Antibody substitutions against a helical face of a DUF357 protein

The surface this antibody covers is a helical face of a DUF357 domain-containing protein from a Micrarchaeota archaeon. It mixes aromatic and other hydrophobic side chains with small residues that leave the backbone exposed, along with polar groups and charges of both signs.

The target sequence, which may be one domain of the protein, is: MQKSRAEKSLKKLYSRIDDSKSLGHHSRYPDVFNLAMQYAGDAAYYFKKEDYFSSFGCSDYAYGLLDALLILEGKKGDFPE

The starting design, an antibody Fv, is: VH: DVQLQESGPSLVKPSQTLSLTCSVTGDDIYLLHWSWIRKFPGNRLEYMGYVFLGWYAYYNPSLKSRISITRDTSKNQYYLDLNSVTTEDTATYYCANRYFEYWGQGTLVTVSA VL: DIVLTQSPATLSVTPGNSVSLSCRASQSVSNRLHWYQQKSHESPRLLIKAASERVSGIPSRFSGSGSGTDFTLSINSVETEDFGMYFCQQSLTLPYTFGGGTKLEIK

Backbone model:
């Protein structure tokens, strides 16, 4: 149950990372993007440790950081969840 | 169990590029952060940076654009390249995982004419 | 960069006695502070993560406390195999940084 939810959240995050990269956010917002990448790494780390609660929290937070970049640029509607 | 092992030259001349390999066994490197850390004479440790997702890397600003960290998932290896070295780059170099739970044995690299 | 200041630089102790090692951060690192032991000719060994979480396999005589800027590693009843260097490291803000270390000597 928790594993399945954590796995879905990770997949959504990686898709959103690709969206954000395609818009050049890693260059324009390096501090926010770097923070999202740290939490993405943490999400994967906790997933491998079978700490699905922590994995889920990390991936949701990273997802939210990248969503905020989409919102700032008026691009949220171009990349459905 | 995860094991990391550094390999590469122990002696590099000034102005050349220092190149090291970290071989990882017991885990797949694809989705995780993989780091390089170095320890100078006098026991000072410096975090150098990490590679993630094959295209994203973080580098310590103290190394400016001299550093590159890359990986090859087919070999389960990741690499350090440090350009334009000086004697101040003499250190023991370690590879390590995200929370530094697992460290390689360390490899001493001496930069000397 | 966040500076981590460890004190004392050297601590001499008779086996059986207890010690405390200090690590202070130049700004808050929350609980993202970790402790390592490094013996001569060995790689660093993670002892405590997240200020107080002892890593599996680490003897219970090691404990960590603190948050924010002031952290302590405690070793109850020091054993002869405990001598070596101890480093703190913060992981809140990149670049991650290490303290200068405390050398624990057996008196």
């Amino acid at each position: 149950m928790q594993k399945s939810r954590a796995e879905k959240s990770l997949k959504k995050l990686y898709s959103r990372i690709d969206d954000s990269k395609s818009l050049g956010h890693h260059s324009r917002y390096p501090d926010v993007f770097n923070l999202a990448m740290q939490y993405a790494g943490d999400a994967a780390y906790y997933f491998k440790k079978e700490d699905y609660f922590s994995s889920f929290g990390c991936s949701d937070y990273a997802y939210g950081l990248l969503d905020a970049l989409l919102i700032l640029e008026g691009k949220k509607g171009d990349f459905p969840e | 169990d995860v094991q990391l092992q550094e390999s590469g030259p122990s002696l590099v001349k000034p102005s050349q590029t220092l190149s090291l390999t970290c071989s990882v066994t017991g885990d797949d490197i694809y989705l995780l952060h993989w780091s390089w850390i170095r320890k100078f004479p006098g026991n000072r440790l410096e975090y150098m940076g990490y590679v993630f997702l094959g295209w994203y890397a973080y580098y310590n600003p103290s190394l400016k654009s001299r550093i590159s960290i890359t990986r090859d998932t087919s070999k389960n290896q990741y690499y350090l390249d440090l350009n334009s070295v000086t004697t101040e780059d003499t250190a023991t170099y370690y590879c390590a995982n995200r929370y530094f739970e697992y460290w390689g044995q360390g490899t001493l690299v001496t930069v000397s004419a | 960069d966040i500076v981590l200041t460890q004190s004392p630089a050297t601590l001499s102790v008779t086996p059986g006695n207890s010690v405390s090692l200090s690590c202070r951060a130049s700004q808050s690192v929350s609980n993202r502070l970790h402790w390592y032991q490094q013996k001569s000719h060995e790689s660093p060994r993670l002892l405590i993560k997240a200020a107080s979480e002892r890593v599996s396999g680490i003897p219970s005589r090691f404990s960590g406390s603190g948050s924010g800027t002031d952290f302590t590693l405690s070793i109850n009843s020091v054993e002869t195999e405990d001598f070596g260097m101890y480093f703190c490291q913060q992981s809140l803000t990149l670049p991650y940084t290490f303290g200068g270390g405390t050398k624990l000597e057996i008196k």

Nothing here is measured in a lab: the structures are predicted, and each effect is judged from those predictions. Binder residues carry H: for the heavy chain or L: for the light chain, while target residues have no prefix. Numbering runs sequentially along each chain rather than following an antibody scheme.

At the start, CDR-H1 reaches from Y14 to K48, CDR-H2 covers the area around F33 and M37, and CDR-H3 meets D42, Y45 and K49. The light chain touches Q38. Each candidate makes one substitution in the running best, initially the starting design, and is compared with it.

The substitution L:S30->G is expected to make little difference. Neither serine nor glycine at this CDR-L1 position keeps a steady contact with the target, so removing the hydroxyl group takes nothing obvious from the interface. The starting design remains the running best.

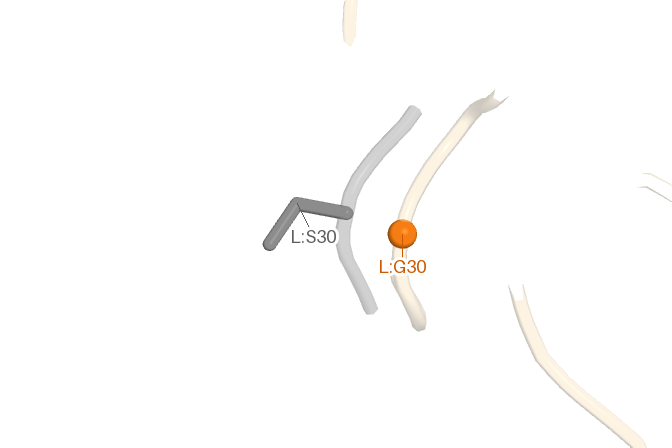
L:S30->G, with the old side chain in gray and the new one in orange; target residues, blue in these close-ups, are too distant to appear here. Here and below, any dashes link polar atoms that lie close in one sampled model; the text goes by what most predictions agree on, which may be fewer bonds.

In CDR-H3, H:N97->K is expected to hurt badly. The asparagine only grazes Y45, yet with lysine the complex can no longer be modelled with confidence. One possible cause is a positive charge poorly accommodated next to H:R98, though there are no reliable new contacts to check. The substitution is dropped.

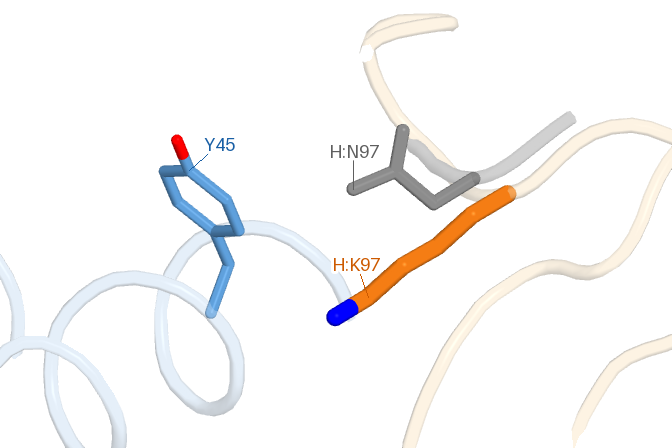
H:N97->K beside target Y45.

At the same position, H:N97->W is expected to leave things about level. Tryptophan rests against Y45, and L:R32 gains a salt bridge to D42. Meanwhile H:E101 stops packing on Y45, and H:Y50 loses its hydrogen bond to N34, so gains and losses may cancel. Since a large ring fits, lysine's trouble is more likely charge than size. Asparagine stays.

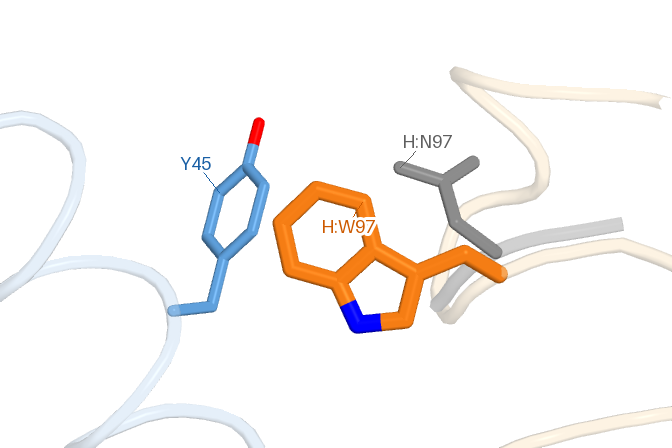
H:N97->W beside target Y45.

The candidate with H:E101->L is expected to hurt the interface severely. This CDR-H3 glutamate lies against Y45, hydrogen-bonds to it and forms a salt bridge with K49. Leucine offers neither a hydrogen-bond acceptor nor a charge, which probably explains why no dependable binding arrangement emerges. The glutamate is retained.

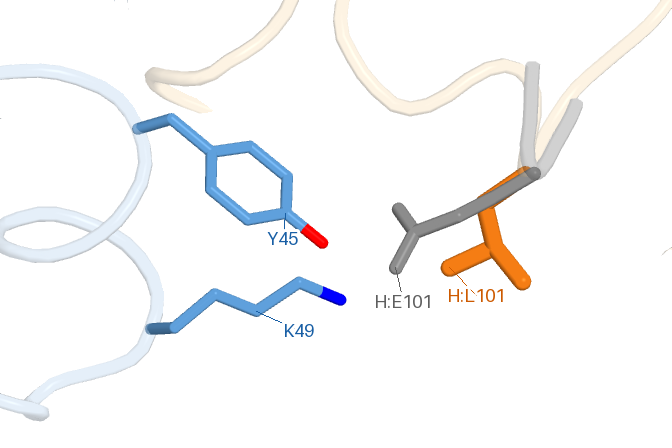
H:E101->L, with the variant laid onto the earlier design's pose, near target Y45 and K49.

Moving to CDR-H2, H:Y56->S is expected to hurt a great deal. Tyrosine covers F33 and M37 while hydrogen-bonding to N34. Serine also has a hydroxyl group, but it lacks the ring and the reach, and is probably unable to do either job. The predicted complex becomes uncertain, and the running best is unchanged.

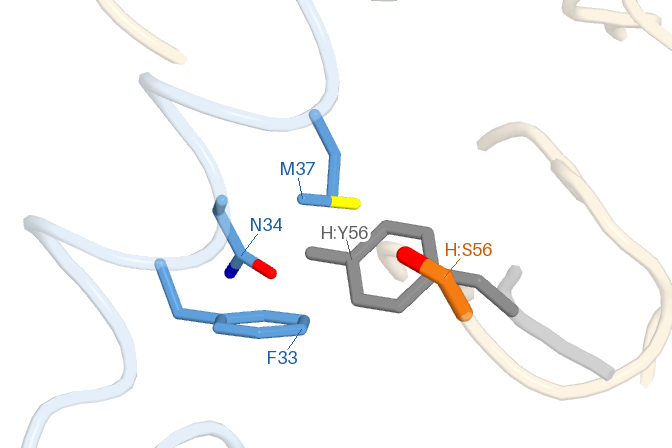
H:Y56->S near target F33, N34 and M37.

Next door, H:W55->L is expected to hurt heavily. Tryptophan lies against K21 and F33, where its broad ring suits both the hydrocarbon part of a lysine and an aromatic neighbor. With leucine, the antibody has no trustworthy placement on the target. Being hydrophobic is apparently not enough here, and tryptophan stays.

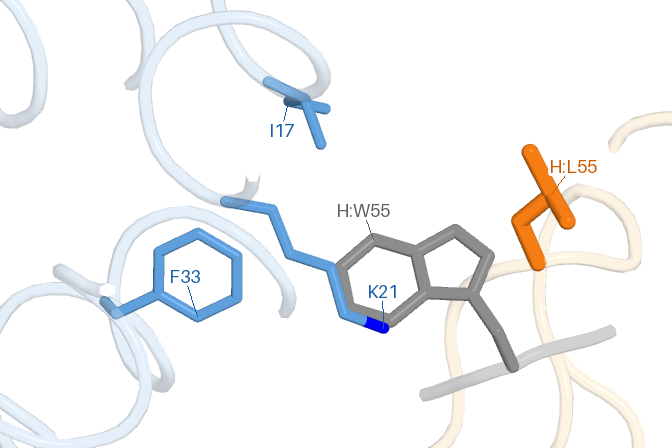
H:W55->L near target I17, K21 and F33.

Also in CDR-H2, H:G54->D is expected to help. Neither residue has a lasting contact with the target, but the neighbors shift: H:F52 gains packing against Y14, while H:L53 leaves I17. Replacing a flexible glycine may reshape the loop, although the contacts alone do not settle the cause. This candidate becomes the running best.

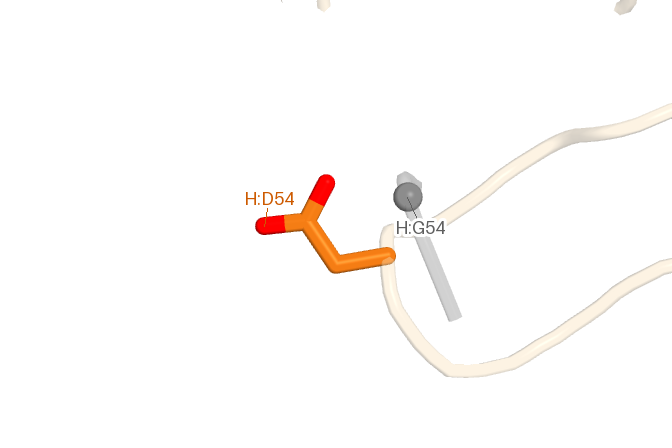
H:G54->D, with no target residue close enough to be drawn.

In CDR-L3, L:Y96->D is expected to help. The tyrosine, which hydrogen-bonds to Q38 in the starting design, only brushes it in the running best, and aspartate makes no steady contact. Elsewhere, H:Y50 loses its hydrogen bond to N34, and H:R98 loses both its hydrogen bond to the Q38 backbone and its salt bridge to D42. These losses do not explain the gain. The substitution is carried forward alongside H:G54->D.

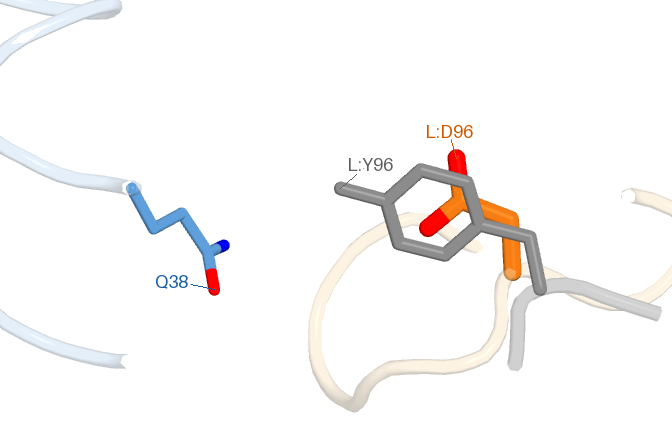
L:Y96->D near target Q38.

Little change is expected from H:Y99->R in CDR-H3. Tyrosine packs against D42 and Y45 and hydrogen-bonds to the side chain and backbone of D42. Arginine forms a salt bridge with D42, keeps the packing on Y45, and reaches Y46 with packing and a hydrogen bond. It looks like an even trade, and the running best keeps tyrosine.

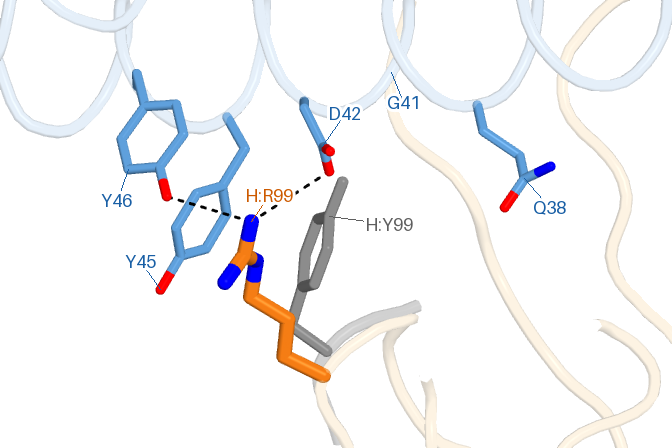
H:Y99->R among target Q38, G41, D42, Y45 and Y46.

Tried again on the updated running best, H:E101->L is expected to hurt sharply. The glutamate still engages Y45 and K49, and leucine again leaves the complex without a credible predicted arrangement. Seeing this in both backgrounds strengthens the inference that the carboxylate matters. The candidate is set aside.

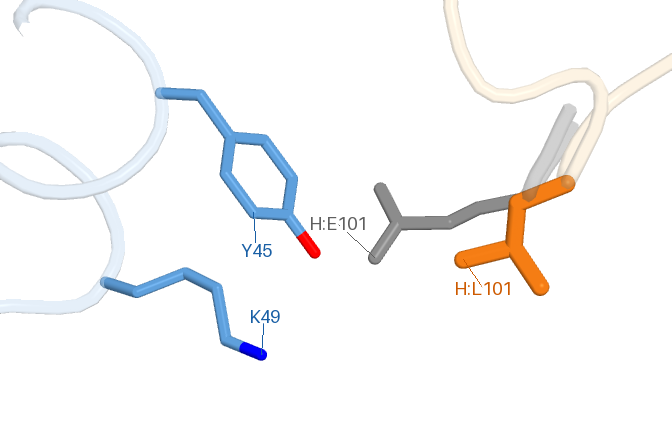
H:E101->L near target Y45 and K49.

The CDR-H1 substitution H:H33->R is expected to help. Histidine hydrogen-bonds to the M37 backbone and sits against Q38 and G41. Arginine keeps only the G41 contact from that set, but forms a salt bridge with D42, plausibly supplying the charge partner lost when H:R98 let go. In addition, H:W55 now packs on M37 and H:Y56 on target H26, so part of the benefit may come from a better seated CDR-H2. This is the new running best.

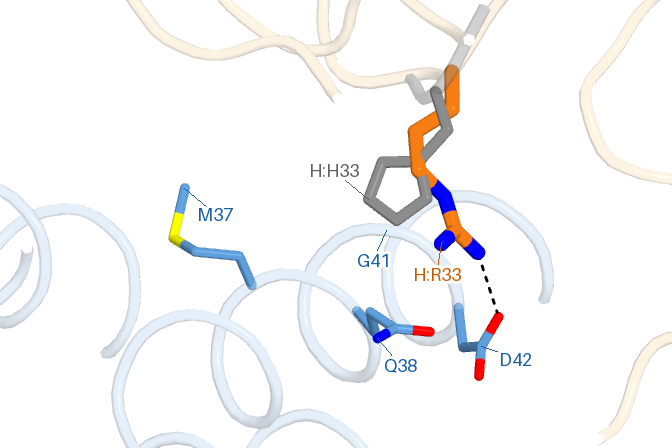
H:H33->R among target M37, Q38, G41 and D42.

Back in CDR-H2, H:Y56->F is expected to hurt. Phenylalanine still covers F33 and M37 and lies against N34, but the hydrogen bond to N34 and the contact with target H26 are gone. The residues differ only by a hydroxyl group, which suggests that the polar tip matters as well as the ring. Tyrosine is kept.

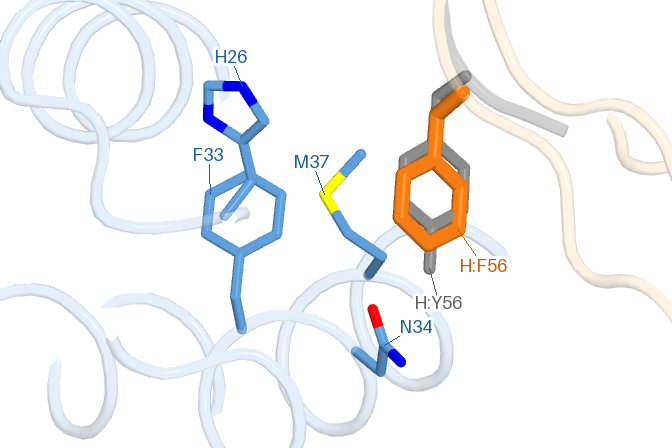
H:Y56->F near target H26, F33, N34 and M37.

The alternative H:Y56->N is expected to hurt as well. Asparagine retains only the packing on M37, losing target H26, F33 and the hydrogen bond to N34. Taken with serine and phenylalanine, this suggests that neither a small polar group nor a bare ring can replace tyrosine, which provides both features. The running best stands.

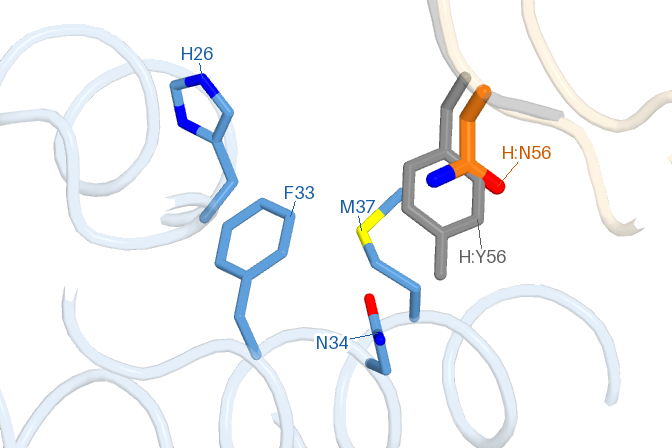
H:Y56->N near target H26, F33, N34 and M37.

Shortening a CDR-H1 side chain with H:L31->V is expected to hurt. Leucine packs against Y14, and valine touches both Y14 and A44, so the contacts do not account for the decline. Valine branches closer to the backbone and may fit less comfortably. Touching an extra residue need not mean a better fit, and leucine stays.

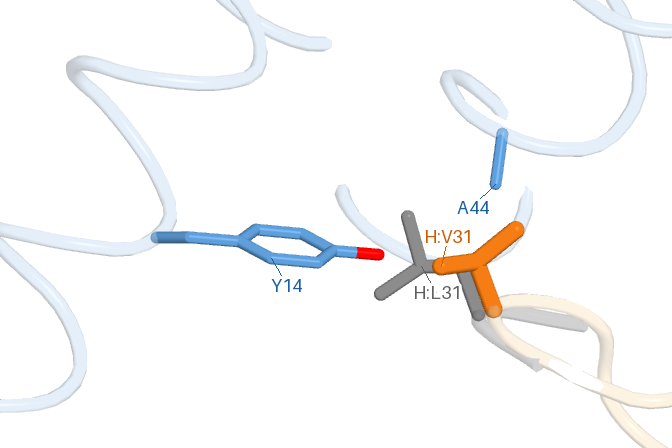
H:L31->V near target Y14 and A44.

For H:D27->S, also in CDR-H1, the expectation is that it hurts. Aspartate forms a salt bridge with K48, whereas neutral serine holds no steady contact with the target. Losing the charge pair is the likely cost, echoing the need for an acid opposite neighboring K49. The substitution is not kept.

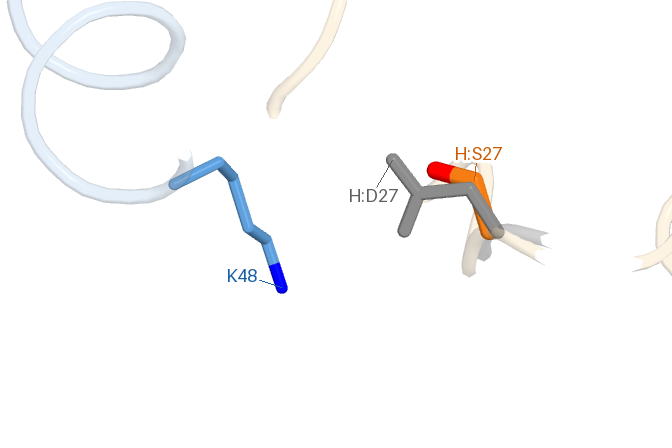
H:D27->S near target K48.

With H:W55->Q, the change is expected to hurt greatly. In the running best, this CDR-H2 tryptophan spans I17, K21, F33 and M37. Glutamine makes only a glancing contact with K21, and H:Y56 also loses target H26. Since both leucine and glutamine fare so poorly, the patch seems to need a broad aromatic surface, which may also steady the neighboring tyrosine. Tryptophan remains.

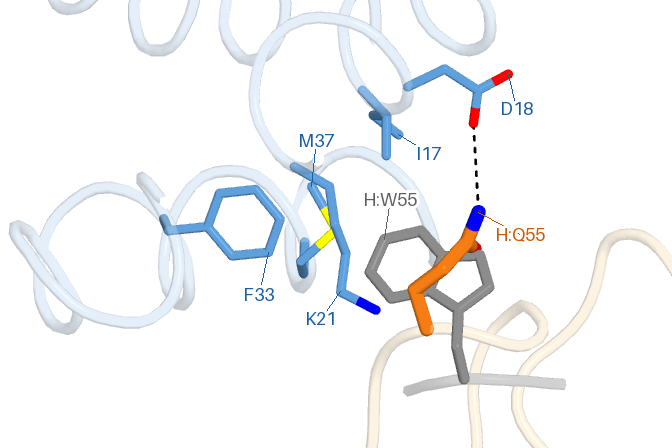
H:W55->Q near target I17, D18, K21, F33 and M37.

In the same loop, H:L53->N is expected to hurt. Leucine only skims Y14 and M37, and asparagine skims M37 alone. The clearer changes lie elsewhere, as H:L32 loses its packing on Y45 and H:W55 loses M37. Leucine may therefore help position the loops despite its light direct contact. The running best keeps it.

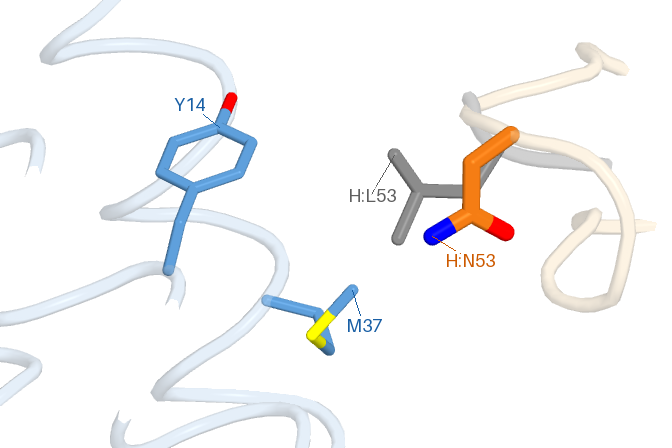
H:L53->N near target Y14 and M37.

Revisited with H:R33 in place, H:Y99->R is expected to hurt substantially. Arginine swaps tyrosine's hydrogen bond to D42 for a salt bridge and still packs on Y45, but this time does not engage Y46. H:Y50 gains a hydrogen bond to Q38, while H:L32 loses Y45, H:W55 loses M37 and H:Y56 loses target H26. The same substitution is roughly neutral before H:H33->R, so a reasonable inference is that another arginine crowds positive charge around D42 and unsettles the interface. Tyrosine stays.

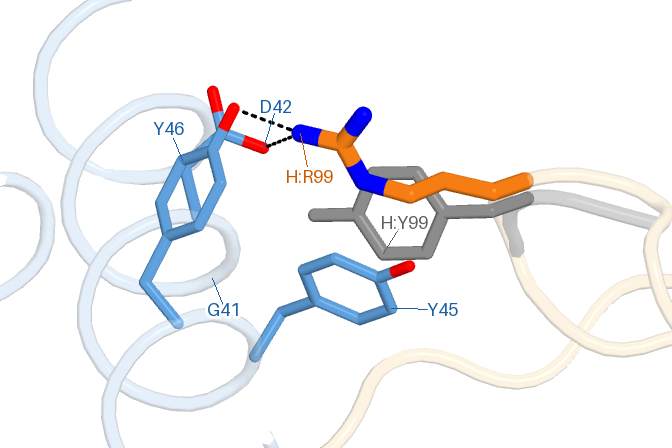
H:Y99->R near target G41, D42, Y45 and Y46.

The best design overall carries H:G54->D, L:Y96->D and H:H33->R. It is predicted to be far better than the starting design, with a confidently modelled interface, although whether it really binds is unknown.

Its sequence is: VH: DVQLQESGPSLVKPSQTLSLTCSVTGDDIYLLRWSWIRKFPGNRLEYMGYVFLDWYAYYNPSLKSRISITRDTSKNQYYLDLNSVTTEDTATYYCANRYFEYWGQGTLVTVSA VL: DIVLTQSPATLSVTPGNSVSLSCRASQSVSNRLHWYQQKSHESPRLLIKAASERVSGIPSRFSGSGSGTDFTLSINSVETEDFGMYFCQQSLTLPDTFGGGTKLEIK

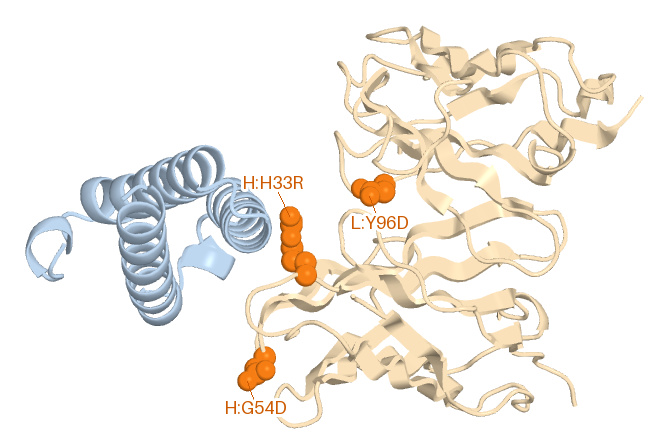
The whole final complex, with the target in pale blue, the binder in pale orange and the side chains that differ from the start as orange spheres.

Against this target, the predictions favor an interface carried by the heavy chain, with aromatic cover around F33 and M37. That means tryptophan at H:55, extending to I17 and K21, and tyrosine at H:56, reaching target H26 and hydrogen-bonding to N34. Leucine is preferred at H:31, against Y14, and in a supporting role at H:53. H:F52 covers Y14, M37, A40 and G41, and H:L32 covers A44, Y45 and K48, though neither is tested by substitution.

The predictions also favor matched charges: aspartate at H:27 for K48, glutamate at H:101 for K49 and Y45, and arginine at H:33 for D42, accompanied by a neutral tyrosine at H:99 that hydrogen-bonds to D42 and rests on Y45. Aspartates at H:54 and L:96 are favored without steady target contacts, for reasons that remain unclear. The changes they argue against are shrinking the aromatic residues at H:55 and H:56, removing the H:56 hydroxyl, neutralizing the acids facing K48 and K49, placing lysine at H:97, and adding arginine at H:99 once H:R33 already pairs with D42.